User: Which surface of the DUF1657 domain-containing protein from Cohnella does this 65-residue minibinder cover?
Target sequence: MGMPKVHEVEPQVVIMDGKMMNEPLATAGLSPGWLATELEKIGVTVDNVFLGQVDAYQQLYVDLYDDKLQVPAPQGKALLLANLKKLEADLELFAVSTKDKDAKAMYTRTSAALAQVISDLKPMLQG
Starting binder sequence: MSKELKALLKIFKKIEKEAERLLKDLENSKYNLKEDIENVKYLIYKLKQGIKQLESVIEEEEKKQ

Structure prediction before any mutation:
Amino acid sequence: MGMPKVHEVEPQVVIMDGKMMNEPLATAGLSPGWLATELEKIGVTVDNVFLGQVDAYQQLYVDLYDDKLQVPAPQGKALLLANLKKLEADLELFAVSTKDKDAKAMYTRTSAALAQVISDLKPMLQG
Amino acid sequence: MSKELKALLKIFKKIEKEAERLLKDLENSKYNLKEDIENVKYLIYKLKQGIKQLESVIEEEEKKQ
Repeated sequence: MGMPKVHEVEPQVVIMDGKMMNEPLATAGLSPGWLATELEKIGVTVDNVFLGQVDAYQQLYVDLYDDKLQVPAPQGKALLLANLKKLEADLELFAVSTKDKDAKAMYTRTSAALAQVISDLKPMLQG
Repeated sequence: MSKELKALLKIFKKIEKEAERLLKDLENSKYNLKEDIENVKYLIYKLKQGIKQLESVIEEEEKKQ
């Protein structure tokens, strides 16, 4: 069976207009505590989130009310690193799932490049 | 750090361009590649998000200089 994708498995809207949505969280198998922890890791308060969604891989996407509304620089770096790690993992899954040779090559090449970038970035972002 | 982040930004932009080219090729293919088309659209979305995040981090770092 193919791995669920964002388009085929509808994301659960877990934050709307700065409020946690408990029922969608429960549907996704997650708790308000988990969501609070994820937001704390990225340095975002729930009241700054316009839309928060969780995909089938339990990855949190947040859309803030204003593009220039604060993600303090350290939290912004942590968010970048987390997104790169997720993207690397997604690309590895896409590479094994695809039957298209050109797509497979692109997924594989991109995943390897991201893995190297993540390794280079960790010391810089943790400083 | 700004130098390394700018190198990363170049890598993201290159990958995003390659992904957009691949998307075009997949959409024009005579084969049913719907799953790959959706995956590449997702990849493009995530790359553009990462580009915006990295540009913001770079801008903040340059303000400190």

Reply: It covers a mostly helical, greasy surface. The target's Leu80, Leu84, Leu87, Leu91, Phe94, Met106, Leu114, Val117, Leu121 and Met124 form the oily part, with Lys77, Asp90, Asp102 and Arg109 adding charge around it. Binder residues 4 to 22 lie on its first helix and 35 to 64 on its second. Nothing here comes from the lab: structures are computed, and each effect is called from a structure prediction model's interface score.

User: Take the starting design as the reference. What does Glu4Asp + Leu8Ala + Leu43Tyr do?

Reply: Glu4 touches the target's Met124, Leu8 its Val117 and Leu121, and Leu43 its Leu87, Leu91 and Met106. With all three replacements, the design ranks lower, so the reference stays. Asp4 keeps Met124, but Ala8 reaches only Leu121. Tyr43 gives up Leu87 for Tyr107 and Thr110, with a hydrogen bond to Thr110. The small Ala8 probably fills less space, though the trial can't separate the three.

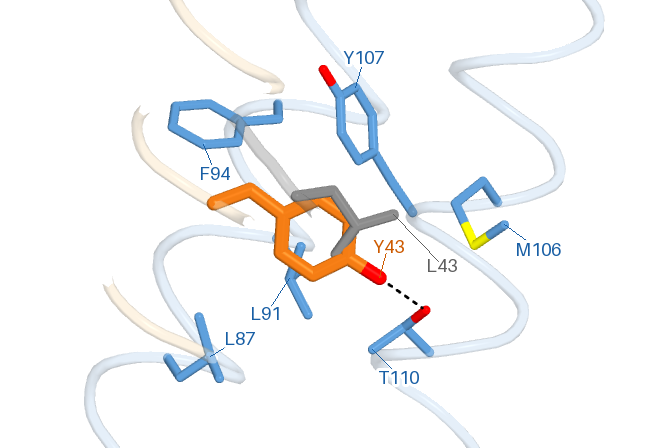
Leu43Tyr, with the old side chain gray, the new one orange and target residues including Leu87, Met106 and Thr110 blue. Dashes in these pictures mark polar contacts in a single prediction; the text follows the consensus of the predictions, so the two can differ.

User: And Glu35Asp + Tyr42Leu?

Reply: Glu35 forms a salt bridge with the target's Lys5. Tyr42 lies against Asp90 and Phe94 and hydrogen-bonds to Asp90. The pair comes out behind in the prediction, and the reference is unchanged. The model can't place either new side chain reliably, so contacts don't explain the drop. Leu42 does lack the polar group needed to hydrogen-bond with Asp90.

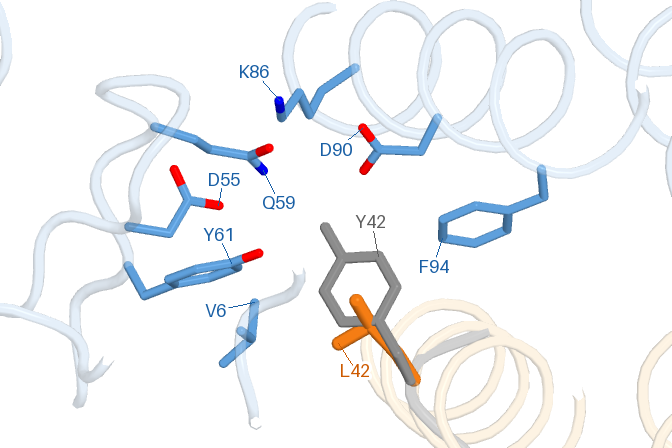
Tyr42Leu, laid onto the earlier design's pose, near the target's Lys86, Asp90 and Phe94.

User: What about Leu47Phe + Val57Ile, both on the second helix?

Reply: Leu47 touches the target's Leu87, and Val57 touches Lys77. Here computed binding goes up, and this double variant becomes the reference. Phe47 keeps Leu87 and adds Thr110 and Leu114, while Ile57 reaches Gly76, Lys77 and Leu80. Both side chains are larger, which likely lets them cover more of the oily surface. Which one matters more is unresolved.

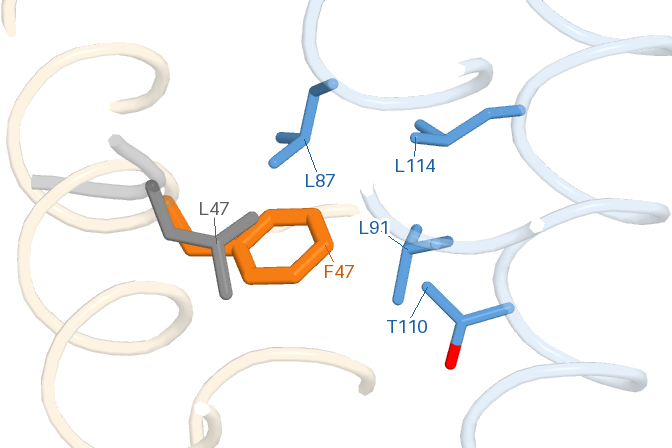
Leu47Phe beside the target's Leu87, Leu91, Thr110 and Leu114.

User: From that reference, what does Tyr42Asn do alone?

Reply: Tyr42 still contacts the target's Asp90 and Phe94. Predicted binding is weaker with Asn, so the replacement is dropped. Asn42 holds no lasting contact with the target. Lys46 picks up a salt bridge with Asp90, but that doesn't rescue the ranking. The likely loss is the aromatic ring, which suits Phe94.

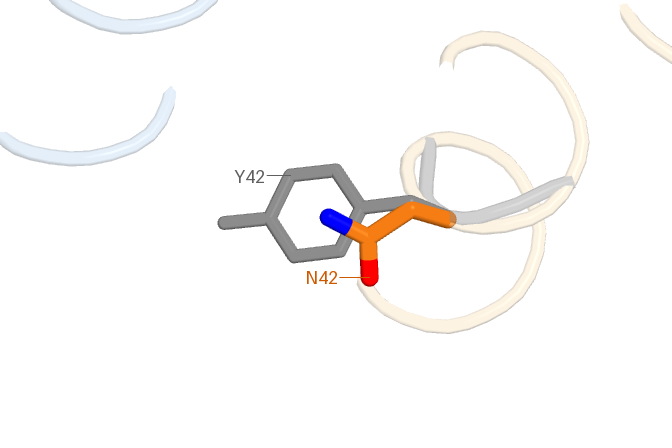
Tyr42Asn, with the old binder laid onto the new pose and no target residue close enough to draw.

User: Leu8Ile changes only the shape of an oily side chain. Does that matter?

Reply: Leu8 touches the target's Val117 and Leu121. The Ile variant ranks higher and becomes the reference. Ile8 meets the same two residues, while Leu5 gains Met124 and Gln53 loses its hydrogen bond to Asn83. These contacts don't clearly explain the gain; they show only that the oily character is kept.

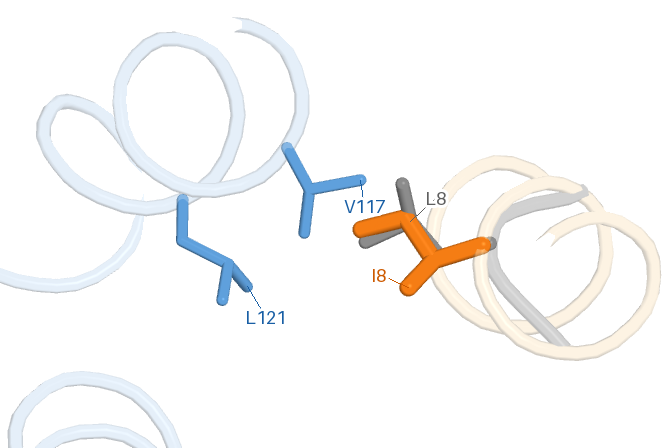
Leu8Ile beside the target's Val117 and Leu121.

User: Next, Asn39Lys + Lys64Thr.

Reply: Asn39 touches the target's Phe94, and Lys64 only grazes Ala73. Computed binding holds level, so the reference stays. Lys39 keeps Phe94 and adds a hydrogen bond to Ser97, whereas Thr64 has no stable partner. The new bond may simply count for little.

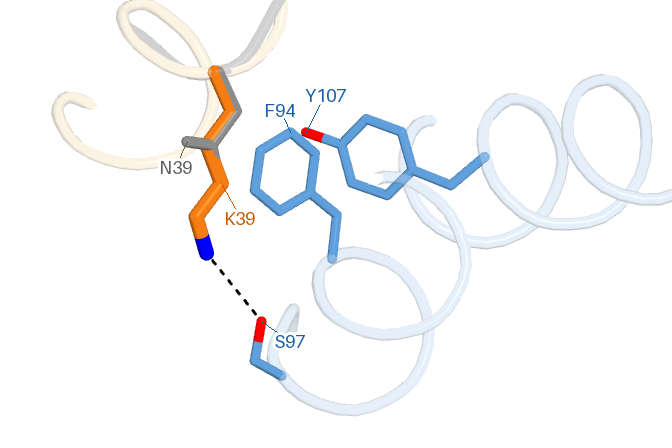
Asn39Lys near the target's Phe94, Ser97 and Tyr107.

User: What if a charge replaces an oily residue, as in Leu22Glu?

Reply: Leu22 contacts the target's Asp102, Ala103 and Met106. The prediction sees no real difference, and the reference is kept. Glu22 retains only Met106 and sits near Asp100, which carries the same charge. The binder also shifts: Ile8 trades Val117 for Asp120 and Met124. Those new contacts may offset the poorer local match.

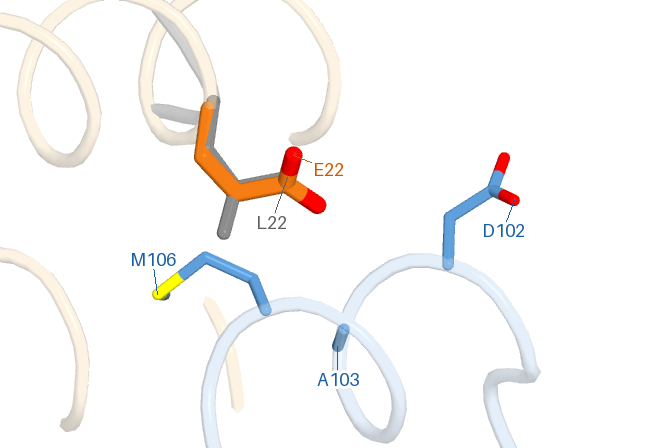
Leu22Glu beside the target's Asp102, Ala103 and Met106.

User: And Ala19Ser?

Reply: Ala19 lightly brushes the target's Met106. The variant ranks level with the reference, which remains in place. Ser19 brushes Met106 just as lightly. The two side chains are similar in size, so little change is unsurprising.

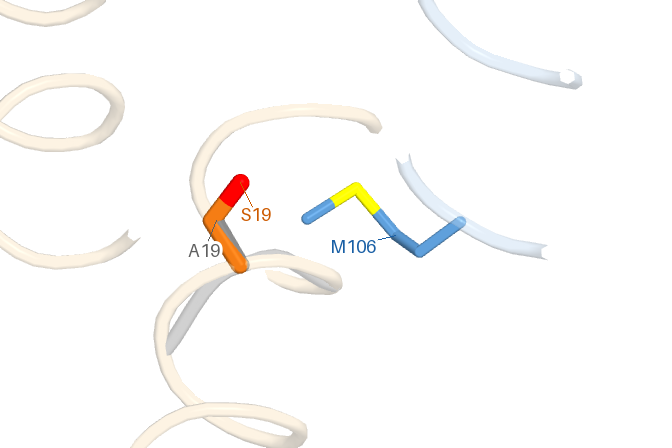
Ala19Ser beside the target's Met106.

User: How does Tyr45Lys fare?

Reply: Tyr45 has no stable contact with the target. Predicted binding is essentially unchanged, and the reference carries on. Lys45 makes only slight contact with Tyr65, while the binder's Tyr42 gains Leu87. Position 45 seems to contribute little either way.

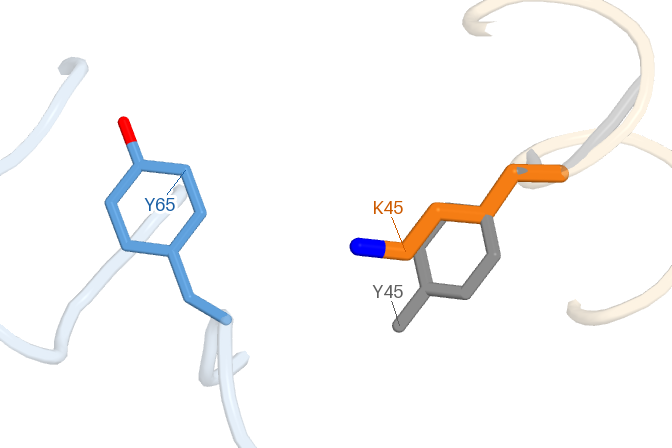
Tyr45Lys beside the target's Tyr65.

User: Now Asp36Ser + Phe47Trp.

Reply: Asp36 hydrogen-bonds to the target's Thr98 and Tyr107. Phe47 covers Leu87, Thr110 and Leu114. Together the replacements come out far behind in the prediction, so neither is kept. Neither new side chain has a trustworthy position, so the contacts can't say whether losing Asp36, enlarging residue 47 or both did the damage.

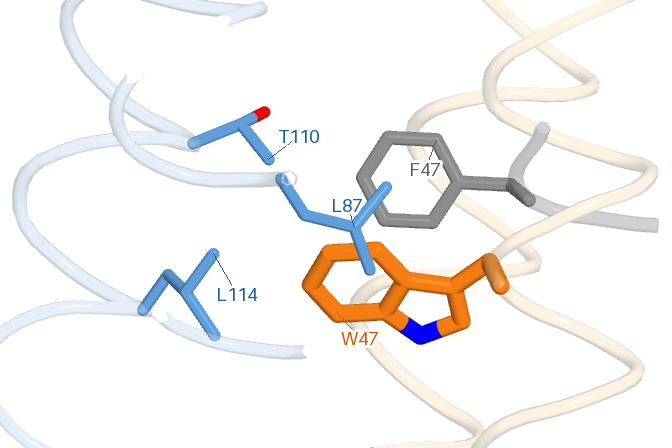
Phe47Trp beside the target's Leu87, Thr110 and Leu114.

User: What does Leu5His do near the end of the first helix?

Reply: Leu5 lies against the target's Met124. Computed binding goes down with His, and the reference stays. His5 still touches Met124, so the contact itself isn't lost. A more polar ring is probably a poorer match for that oily residue.

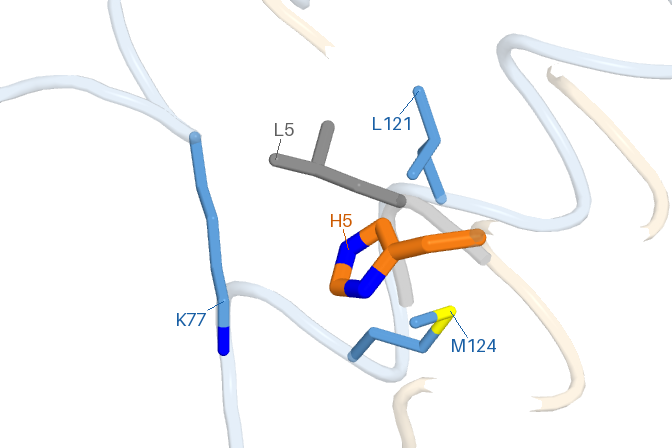
Leu5His near the target's Lys77, Leu121 and Met124.

User: Consider Phe12Leu + Ile15Leu.

Reply: Phe12 touches the target's Leu84, and Ile15 touches Thr110. This pair comes out ahead in the prediction and becomes the reference. Leu12 makes only light contact with Leu84, Leu114 and Val117, but Leu15 covers Thr110, Ala113 and Leu114. The wider oily contact at 15 may help, although the trial doesn't isolate it from the change at 12.

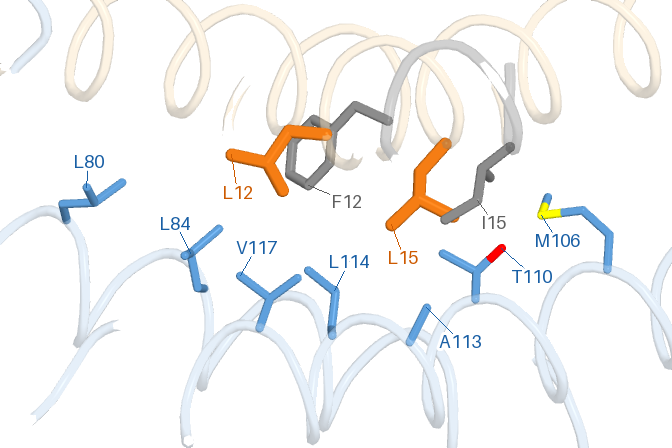
Phe12Leu and Ile15Leu among target residues including Leu84, Thr110, Ala113 and Leu114.

User: With Leu15 now in the reference, what about Leu15Phe + Phe47His?

Reply: Leu15 holds the target's Thr110, Ala113 and Leu114; Phe47 holds Leu87, Thr110 and Leu114. The double variant ranks lower and is set aside. Phe15 loses Ala113, His47 keeps only Leu87, and the binder settles into a different pose. Polar His is likely less at home on this oily patch, but the two effects can't be divided.

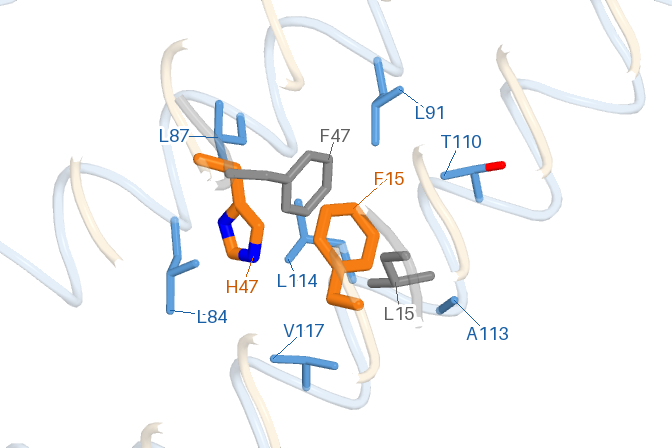
Leu15Phe and Phe47His among target residues including Leu87, Thr110, Ala113 and Leu114.

User: Then Leu22Ser + Gly50Val?

Reply: Leu22 touches the target's Asp102, Ala103 and Met106, while Gly50 just reaches Leu80. Predicted binding stays about where it was, as does the reference. Ser22 keeps only Met106. Val50 covers Leu80, Asn83, Leu84 and Leu87. A gain at 50 could be hiding a loss at 22, but the pair can't show that.

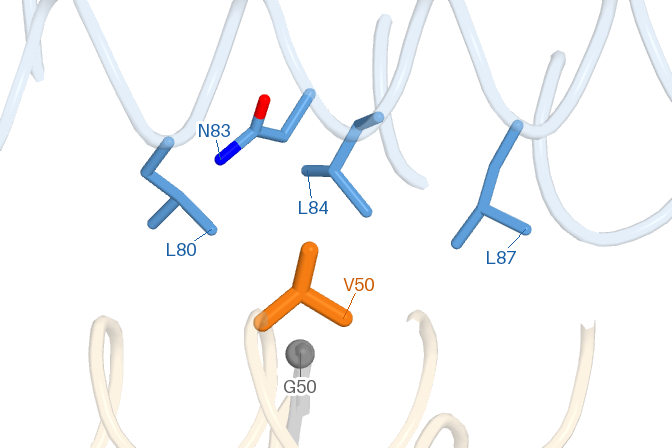
Gly50Val beside the target's Leu80, Asn83, Leu84 and Leu87.

User: And Gln49Ile?

Reply: Gln49 makes slight contact with the target's Val62 and Asp63. The result is a near tie, so the reference isn't replaced. Ile49 moves its contact to the target's Ile42. An oily pairing is sensible there, yet the prediction gives it no clear credit.

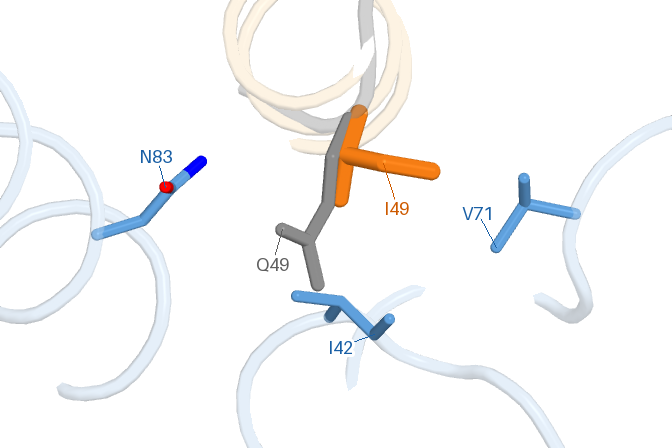
Gln49Ile near the target's Ile42, Val71 and Asn83.

User: What happens with Lys46Met + Gly50Val + Ser56Gln?

Reply: Lys46 lies against the target's Leu87, Gly50 grazes Leu80, and Ser56 has no stable contact. Predicted binding is stronger with the three together, and they form the new reference. Met46 touches Asn83 and Leu87; Val50 again covers Leu80, Asn83, Leu84 and Leu87. Gln56 still touches nothing consistently. Extra oily surface at 46 and 50 is the likelier source, though no single replacement is isolated.

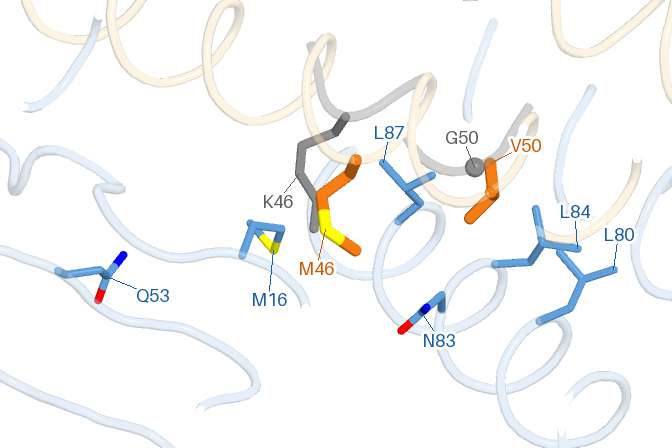
Lys46Met and Gly50Val among target residues including Leu80, Asn83, Leu84 and Leu87.

User: Using that reference, try Glu38Val + Asn39Phe.

Reply: Glu38 has no stable target contact, and Asn39 touches the target's Phe94. The variant neither gains nor loses noticeably in the ranking, so the reference stands. Phe39 spreads over Asp90, Leu91, Phe94 and Tyr107, but Tyr42 and Leu43 both lose Phe94. The new ring may largely replace contacts that neighbors already made.

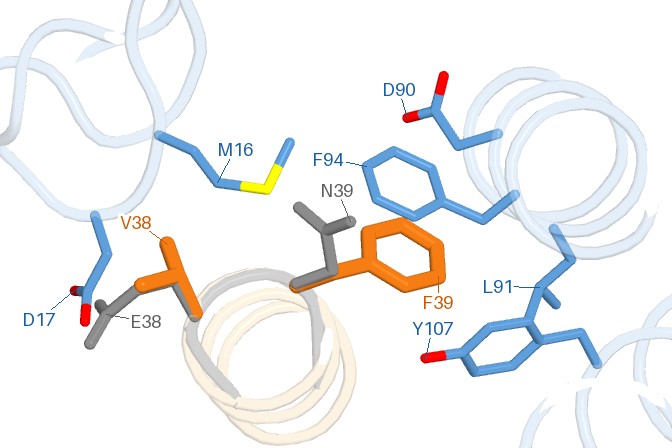
Glu38Val and Asn39Phe near target residues including Asp90, Leu91, Phe94 and Tyr107.

User: What about Ile8Trp + Val40Ile + Phe47Val?

Reply: Ile8 contacts the target's Val117, Leu121 and Met124, Val40 its Tyr107, and Phe47 its Leu87, Thr110 and Leu114. Computed binding goes down sharply, and the reference is retained. Trp8 moves to Ala113, Gln116 and Val117, with a hydrogen bond to Asp120. Ile40 adds Met106, but Val47 only skims Leu87 and Thr110. The smaller side chain at 47 probably costs coverage, though Trp8 may share the blame.

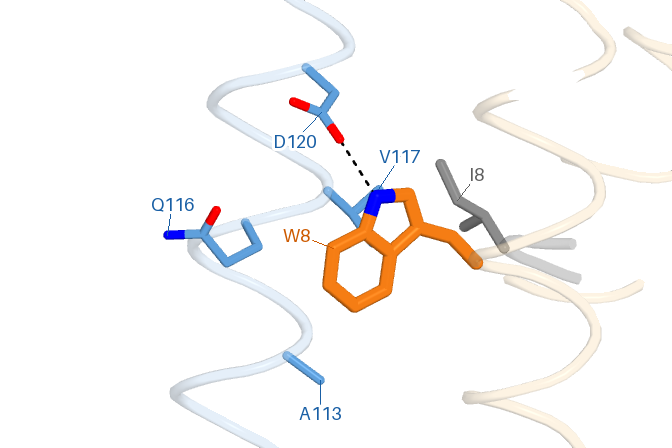
Ile8Trp beside the target's Ala113, Gln116, Val117 and Asp120.

User: And Leu12Tyr + Phe47Val?

Reply: Leu12 touches the target's Leu84, and Phe47 again covers Leu87, Thr110 and Leu114. This pair ranks far lower, leaving the reference as it was. Tyr12 gains Leu114, but Val47 has no stable contact, and Leu15 loses Ala113 and Leu114 as the binder shifts. Val47 is likely too small to fill Phe47's place, but Tyr12 changed alongside it.

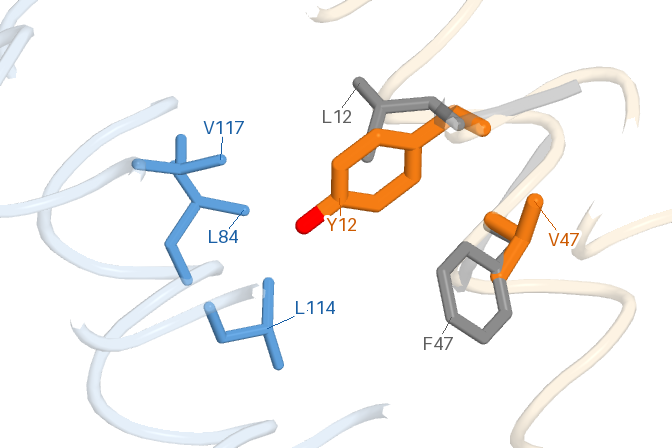
Leu12Tyr and Phe47Val near the target's Leu84, Leu114 and Val117.

User: Which design is best overall, and how does it compare with the start?

Reply: The best is the reference set by Lys46Met + Gly50Val + Ser56Gln, which also carries Leu8Ile, Phe12Leu, Ile15Leu, Leu47Phe and Val57Ile. It ranks far higher than the start in the prediction.
Final binder sequence: MSKELKAILKILKKLEKEAERLLKDLENSKYNLKEDIENVKYLIYMFKQVIKQLEQIIEEEEKKQ

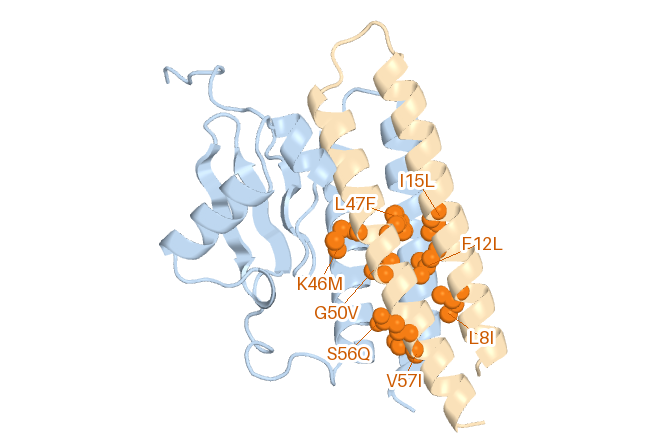
The whole final complex, with the target pale blue, the binder pale orange and side chains that differ from the start shown as orange spheres.

User: So what does this target want from a binder?

Reply: The predictions favor two helices presenting well-sized oily side chains. On the first, Leu5 meets the target's Met124, Ile8 meets Val117, Leu121 and Met124, and Leu15 meets Thr110, Ala113 and Leu114. On the second, Phe47 covers Leu87, Thr110 and Leu114, with Met46, Val50 and Ile57 extending the contact.

Position 42 favors Tyr, which combines a ring against Phe94 with a hydrogen bond to Asp90; Asn alone does worse there. Asp36, bonded to Thr98 and Tyr107, is worth keeping, though its only replacement came alongside Trp47.

Avoid His at 5. Be wary of Ala or Trp at 8, and of Trp, His or Val at 47: every variant carrying one fell, but always with other changes. Positions 19, 22, 39, 45 and 49 look more forgiving, so changes there are less likely to move the prediction.